# Substitutions in a minibinder against a bacterial GatB/YqeY domain protein

The target was a bacterial GatB/YqeY domain-containing protein. Its site was a largely helical surface on which charged side chains, many of them basic, lay among methionines and other nonpolar residues.

Target sequence: MSNINEKIKADLKEAMKSGDTEKRDVLRMVDSMIKNVEIEKGKRETGLSDEEIMEVMMRAVKQRKDSASQFIAGGRPELAEKEQREIDIIAAYLPEQLSKEEITKVVREVIAELGAVSKNDMGKVMGQIMGKLKGKADGNIVKELVASEFEKVK

Starting binder sequence: MLEELIEMYNRATRLYNIAKRIHDIVQKKYFDFEMNGDDDEAAEDLYAYLVYKLFNLIRTLSIRIHHLEKAIAKERQ

Predicted starting complex, target first:
């Protein structure tokens, strides 16, 4: 079992006992997301890796960012603030995320290292970049930056 | 137009309230399941599925309700 998963389960149990309902609800949602992915990937016996758990948790963050934008648009900024507090709880389990500038540097290094020149090289480039970043960057952001670098070579 | 917005709001609110009640029940049963030390995999999978789906549904309905409130207020001006 991963260190992140063990910490989440321990903290959920503690939040249930202490009556910290906000943290409890967030951690229960994350725990449930992890279990659903385990079932989908057939990994119930082995469990998810730390990298896979980080991906799940980053998706939970993205969902909350989207909801916060929608609550602001709906005239309920106090509900957007609630979403932000939940993001902060989830982020405490994630490694510090790389800046766009740091990610771009890695993207350029890998492209140069592999001699990648076109979209046909996307899979090769993405595989190596995501291995180097190990959950410190959103894969969609990385893909967008790689696509942007390919456009600049033209 | 206003009447349609109010009907959509009432429907979303009814669904939200139902989903909240079911979610509270599922949460309590999941807690009791864990406290009893049960290891029934099918029950655990069902609880995890329901908690996840109900959280997402409640959030979606909450967003919809508040957008409808804003639209209704705008129509009454």

The 77-residue binder met this surface with two helices. Each round tested substitutions against the parent sequence, the best design up to that point. All structures and outcomes described here were predicted, and none was measured.

Round 1. R59S replaced a helix 2 arginine that rested against target Ser67 and formed salt bridges with Glu83 and Glu86, close to the like-charged Arg64. The calculation strongly disfavored the substitution. No reliable pose emerged, so new contacts could not be assigned, but a short, neutral serine presumably could not engage the two glutamates.

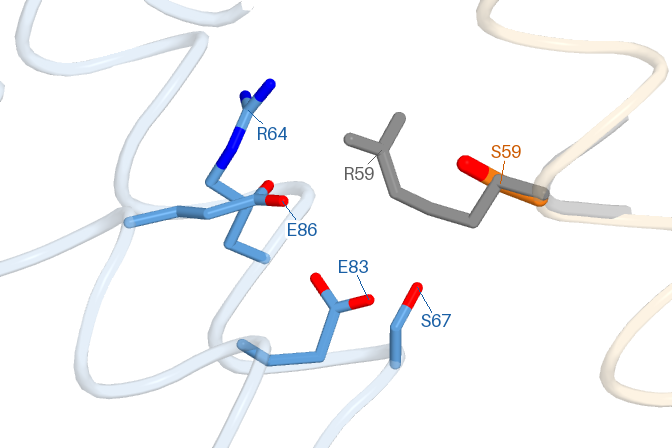
R59S with target Arg64, Ser67, Glu83 and Glu86, showing the old side chain in gray, the new one in orange and target residues in blue. Each close-up shows one of several predicted models, with close polar atoms joined by dashes; some don't hold up in repeat predictions, and the text doesn't count them.

Round 2. Q27D+E44D altered both helices. Binder Gln27 had only grazed target Asp25 and Arg28, whereas binder Glu44 had paired with target Lys35 and Arg44. The combination was favored and became the parent sequence. Binder Asp44 kept both salt bridges, and Asp27 added one to target Arg28. That added charge pair may have helped, although neither substitution was tested alone.

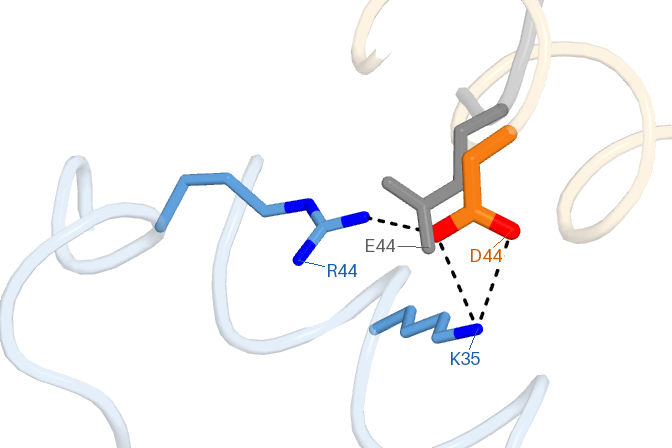
E44D with target Lys35 and Arg44.

Round 3. A48L enlarged a helix 2 alanine that sat against target Ser32 and Lys35 and hydrogen-bonded through its backbone to Asn36. This change was strongly disfavored. Leucine retained the packing but lost the hydrogen bond, and binder Tyr30 lost its contacts with the target. The extra bulk probably disturbed a close fit between the helices.

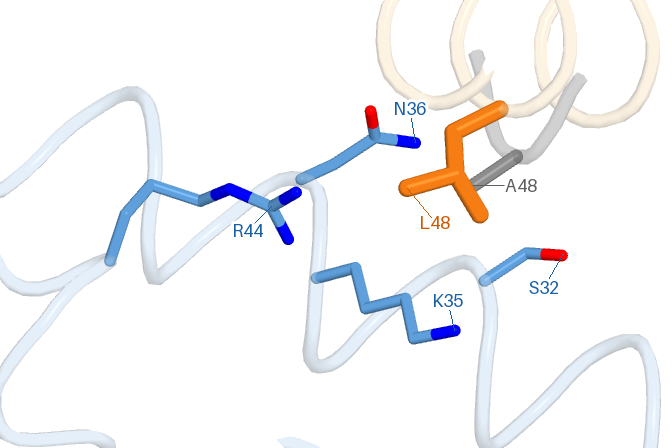
A48L with target Ser32, Lys35, Asn36 and Arg44.

Round 4. Y30D removed a helix 1 tyrosine that lay against target Arg28 and hydrogen-bonded to Lys35. The variant was heavily disfavored by the calculation. Aspartate made no lasting contact, binder Asp27 lost its bridge to target Arg28, and binder Phe31 and Glu34 left target Met16. New salt bridges elsewhere apparently could not make up for the tyrosine's reach and packing surface.

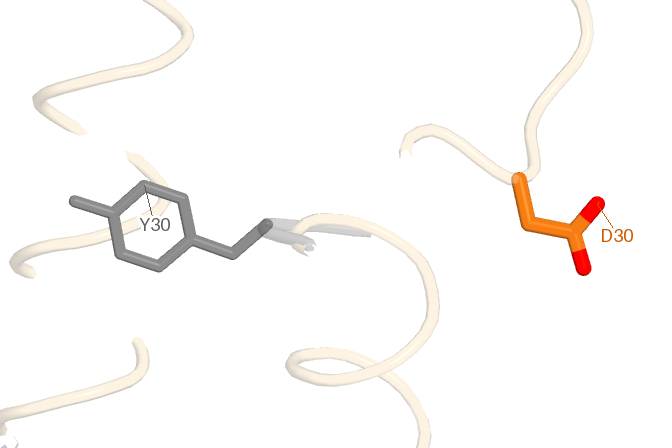
Y30D, with the old binder superimposed on the new pose and no target residue near enough to draw.

Round 5. D45E lengthened a helix 2 acid that touched target Ile39 and formed a salt bridge with Arg44. The calculation was indifferent, and the parent sequence was retained. Glutamate made the same contacts, suggesting that either chain length could deliver the charge.

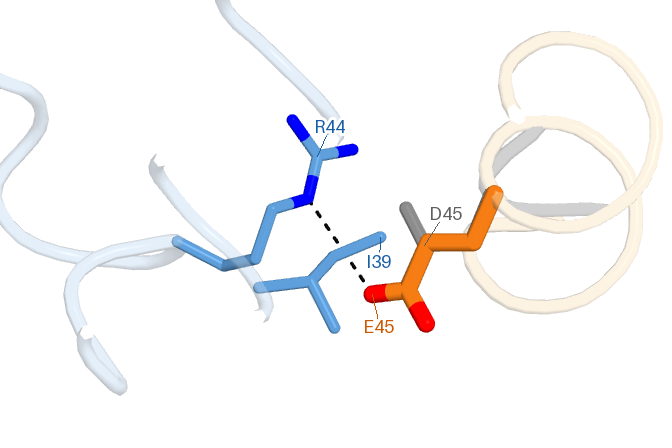
D45E with target Ile39 and Arg44.

Round 6. E41R reversed the charge of a helix 2 residue that leaned on Arg44 in a target loop. The calculation favored the reversal, which was carried forward. Binder Arg41 still lay against target Arg44 and gained a salt bridge to the neighboring Glu45. This attraction seemingly outweighed the cost of bringing two arginines together.

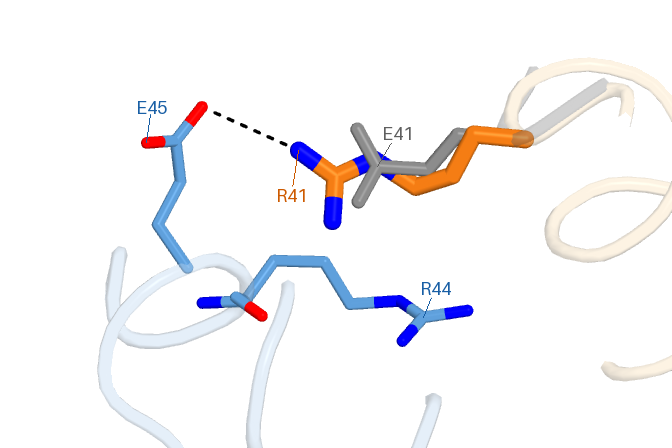
E41R with target Arg44 and Glu45.

Round 7. H23Y changed a helix 1 histidine that had no persistent contact with the target. The result was neutral, and histidine was kept. Tyrosine reached target Met29, but this additional nonpolar contact appeared to contribute little.

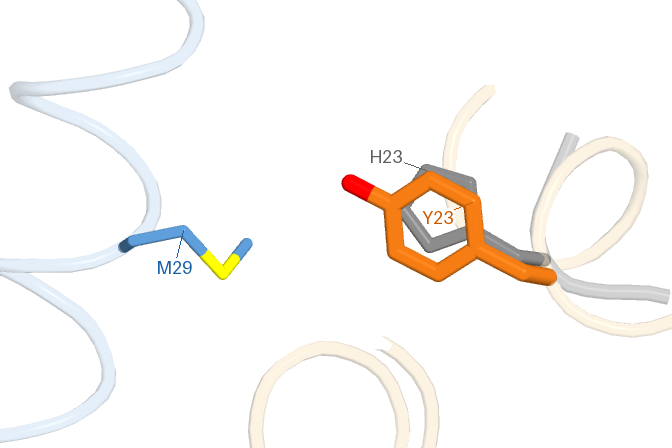
H23Y with target Met29.

Round 8. Y49S shortened a helix 2 tyrosine that only brushed target Asn36. Serine was disfavored by the calculation. It brushed the same residue, so the interface contacts did not explain the result.

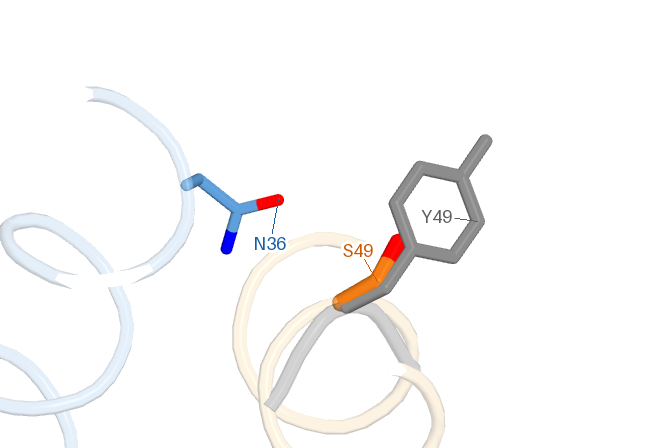
Y49S with target Asn36.

Round 9. Y30T put threonine in place of the binder tyrosine that contacted target Arg28 and Lys35. The calculation strongly disfavored it. Threonine found no stable partner, and salt bridges from binder Asp27 to target Arg24 and from binder Glu34 to target Arg28 disappeared, although others formed. Since acidic and neutral replacements fared alike, loss of the tyrosine itself was the likely cause.

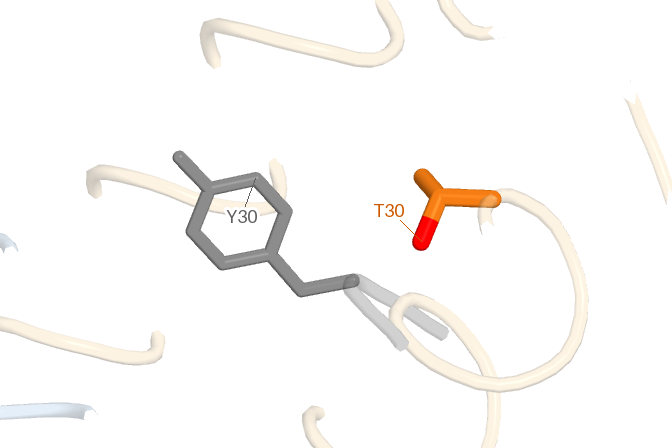
Y30T, with the old binder overlaid on the new pose and no target residue close enough to show.

Round 10. D45V+A48Y changed two helix 2 residues. The aspartate had contacted target Ile39 and Arg44, and the alanine target Ser32, Lys35 and Asn36. Together the substitutions were strongly disfavored. Valine stayed on Ile39 without the salt bridge to Arg44, while tyrosine hydrogen-bonded to Lys35 but left Ser32. Lost charge, added bulk or both could have been responsible.

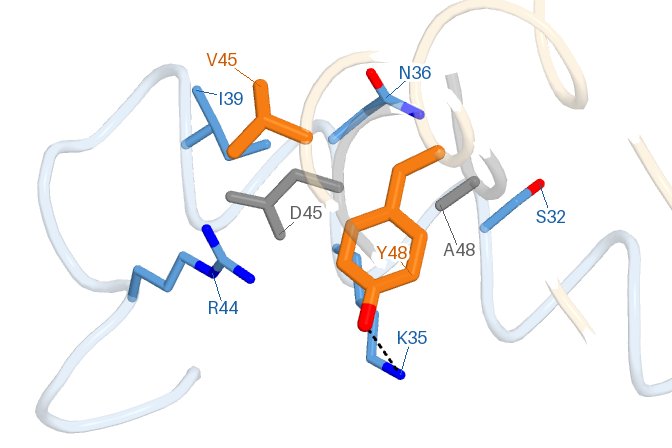
D45V+A48Y with target Ser32, Lys35, Asn36, Ile39 and Arg44.

Round 11. R41K+H66Q altered distant parts of helix 2. Binder Arg41 had engaged target Arg44 and Glu45, while binder His66 had nestled against target Phe71, Arg76 and Leu79, hydrogen-bonding to the arginine. The calculation disfavored the pair by a wide margin. Lysine scarcely reached its partners, and glutamine touched target Phe71, Gly74 and Arg76 but lost Leu79 and the hydrogen bond. Both regions plausibly suffered, though their contributions could not be separated.

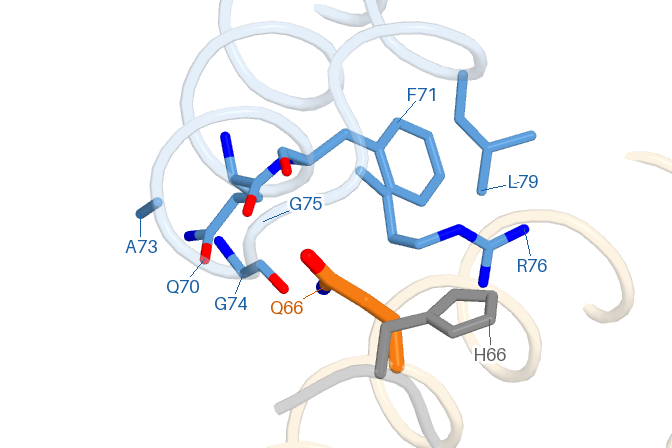
H66Q with nearby target residues, including Phe71, Gly74, Arg76 and Leu79.

Round 12. D45A trimmed the binder aspartate that lay on target Ile39 and paired with Arg44. This substitution was disfavored. Alanine preserved the Ile39 contact but not the salt bridge, and binder Arg41 no longer rested on target Arg44. Given that glutamate had been tolerated, the negative charge seemed to be what mattered.

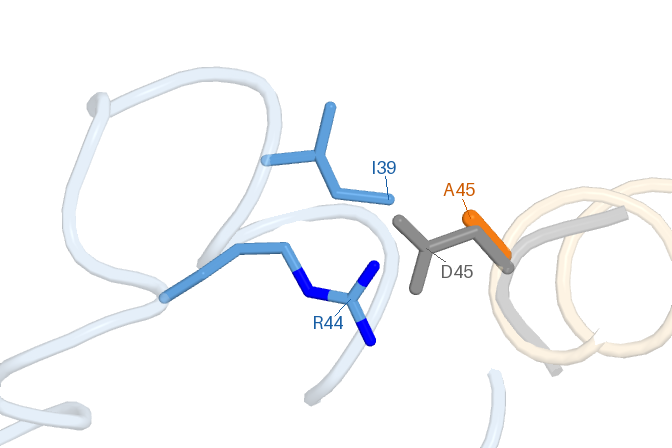
D45A with target Ile39 and Arg44.

Round 13. F55A removed a helix 2 aromatic ring that contacted target Met29. The calculation neither favored nor disfavored the change, and it was not adopted. Alanine still touched Met29, and binder Asn56 gained a hydrogen bond to target Gln63. Either the ring contributed little or the new bond may have offset its loss.

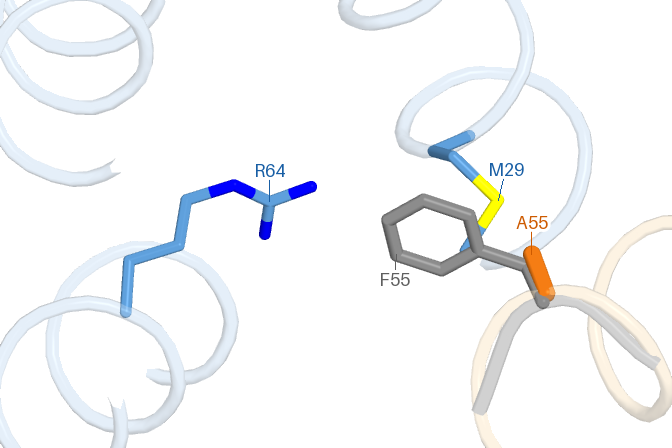
F55A with target Met29 and Arg64.

Round 14. F31M+A48T replaced the helix 1 phenylalanine on target Met16 and the helix 2 alanine beside target Ser32, Lys35 and Asn36. The double substitution was heavily disfavored. The new methionine contacted target Arg24 instead of Met16, and threonine kept the alanine's packing without its backbone hydrogen bond. Crowding at binder position 48 would again fit, but neither change was isolated.

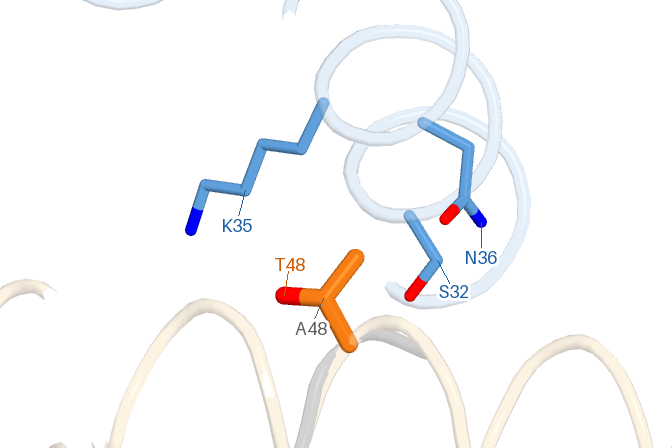
A48T with target Ser32, Lys35 and Asn36.

Round 15. Y52E introduced an acid where a helix 2 tyrosine had lain across target Met29 and Met33. Favored by the calculation, this variant became the parent sequence. Glutamate kept both methionine contacts and added a hydrogen bond to target Asn36 and a salt bridge to target Arg59. Its methylene groups probably supplied enough packing while its carboxylate engaged the polar rim of the patch.

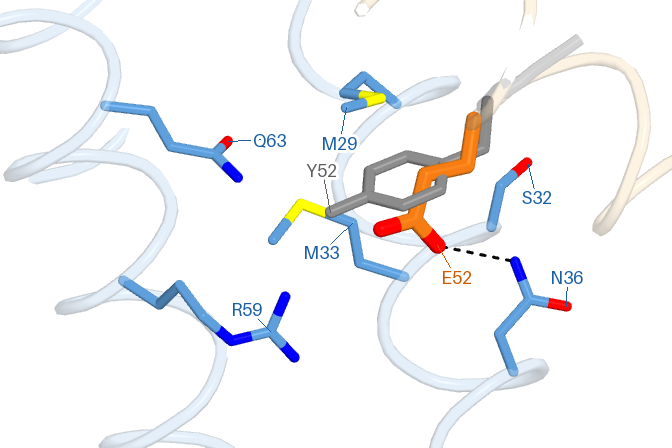
Y52E with target Met29, Ser32, Met33, Asn36, Arg59 and Gln63.

Round 16. D44A+F55Y changed the binder aspartate bridging target Lys35 and Arg44, along with the phenylalanine that now touched target Asp25 and Met29. The calculation strongly disfavored this combination. Alanine made no sustained contact, whereas tyrosine stayed on Met29 and hydrogen-bonded to target Arg64 and Glu86. The lost salt bridges were a plausible cause, but an adverse effect of the tyrosine could not be excluded.

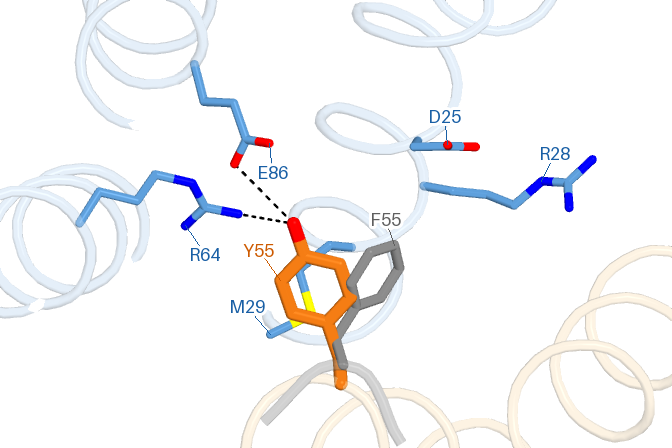
F55Y with target Asp25, Arg28, Met29, Arg64 and Glu86.

Round 17. F31V+K70L replaced the binder phenylalanine on target Met16 and a late helix 2 lysine that touched target Gly74 and hydrogen-bonded to the backbone of Ala73. The outcome was essentially unchanged, so the parent sequence stood. Both new residues preserved the packing, and the lost hydrogen bond appeared dispensable in this combination.

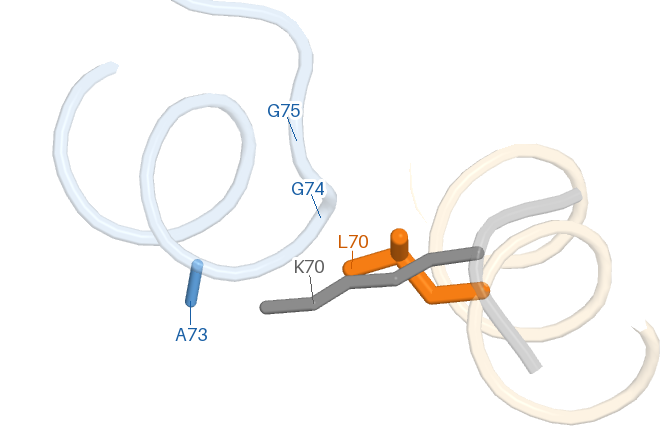
K70L with target Ala73, Gly74 and Gly75.

The best design overall came from round 15 and carried Q27D+E41R+E44D+Y52E. The calculation strongly favored it over the starting binder, and its interface was predicted with confidence.

Final binder sequence: MLEELIEMYNRATRLYNIAKRIHDIVDKKYFDFEMNGDDDRAADDLYAYLVEKLFNLIRTLSIRIHHLEKAIAKERQ

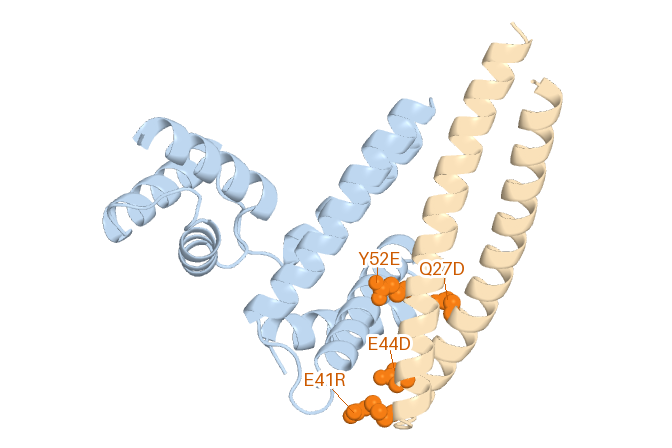
The final complex, with the target in pale blue, the binder in pale orange and the side chains changed by Q27D+E41R+E44D+Y52E as orange spheres.

Taken together, the predictions favored a binder whose charges complemented the target's. Acids at binder positions 27, 44 and 45 faced target Arg24, Arg28, Lys35 and Arg44, although the first two were tested only in double substitutions. Glutamate at binder position 52 combined methionine packing with a bridge to target Arg59, and arginines at binder positions 41 and 59 reached target Glu45 and Glu83, respectively.

For shape, the predictions favored tyrosine at binder position 30 and a small alanine at 48, with less direct support for histidine at 66 against target Phe71, Arg76 and Leu79. Binder Ile63 and His67 also lined that end of the site but were never varied. Positions 23, 31, 55 and 70 each tolerated a replacement. The changes to avoid, on these predictions, were added bulk at 48, short side chains at 30, serine at 49 or 59, and loss of the acid at 45 and possibly at 44.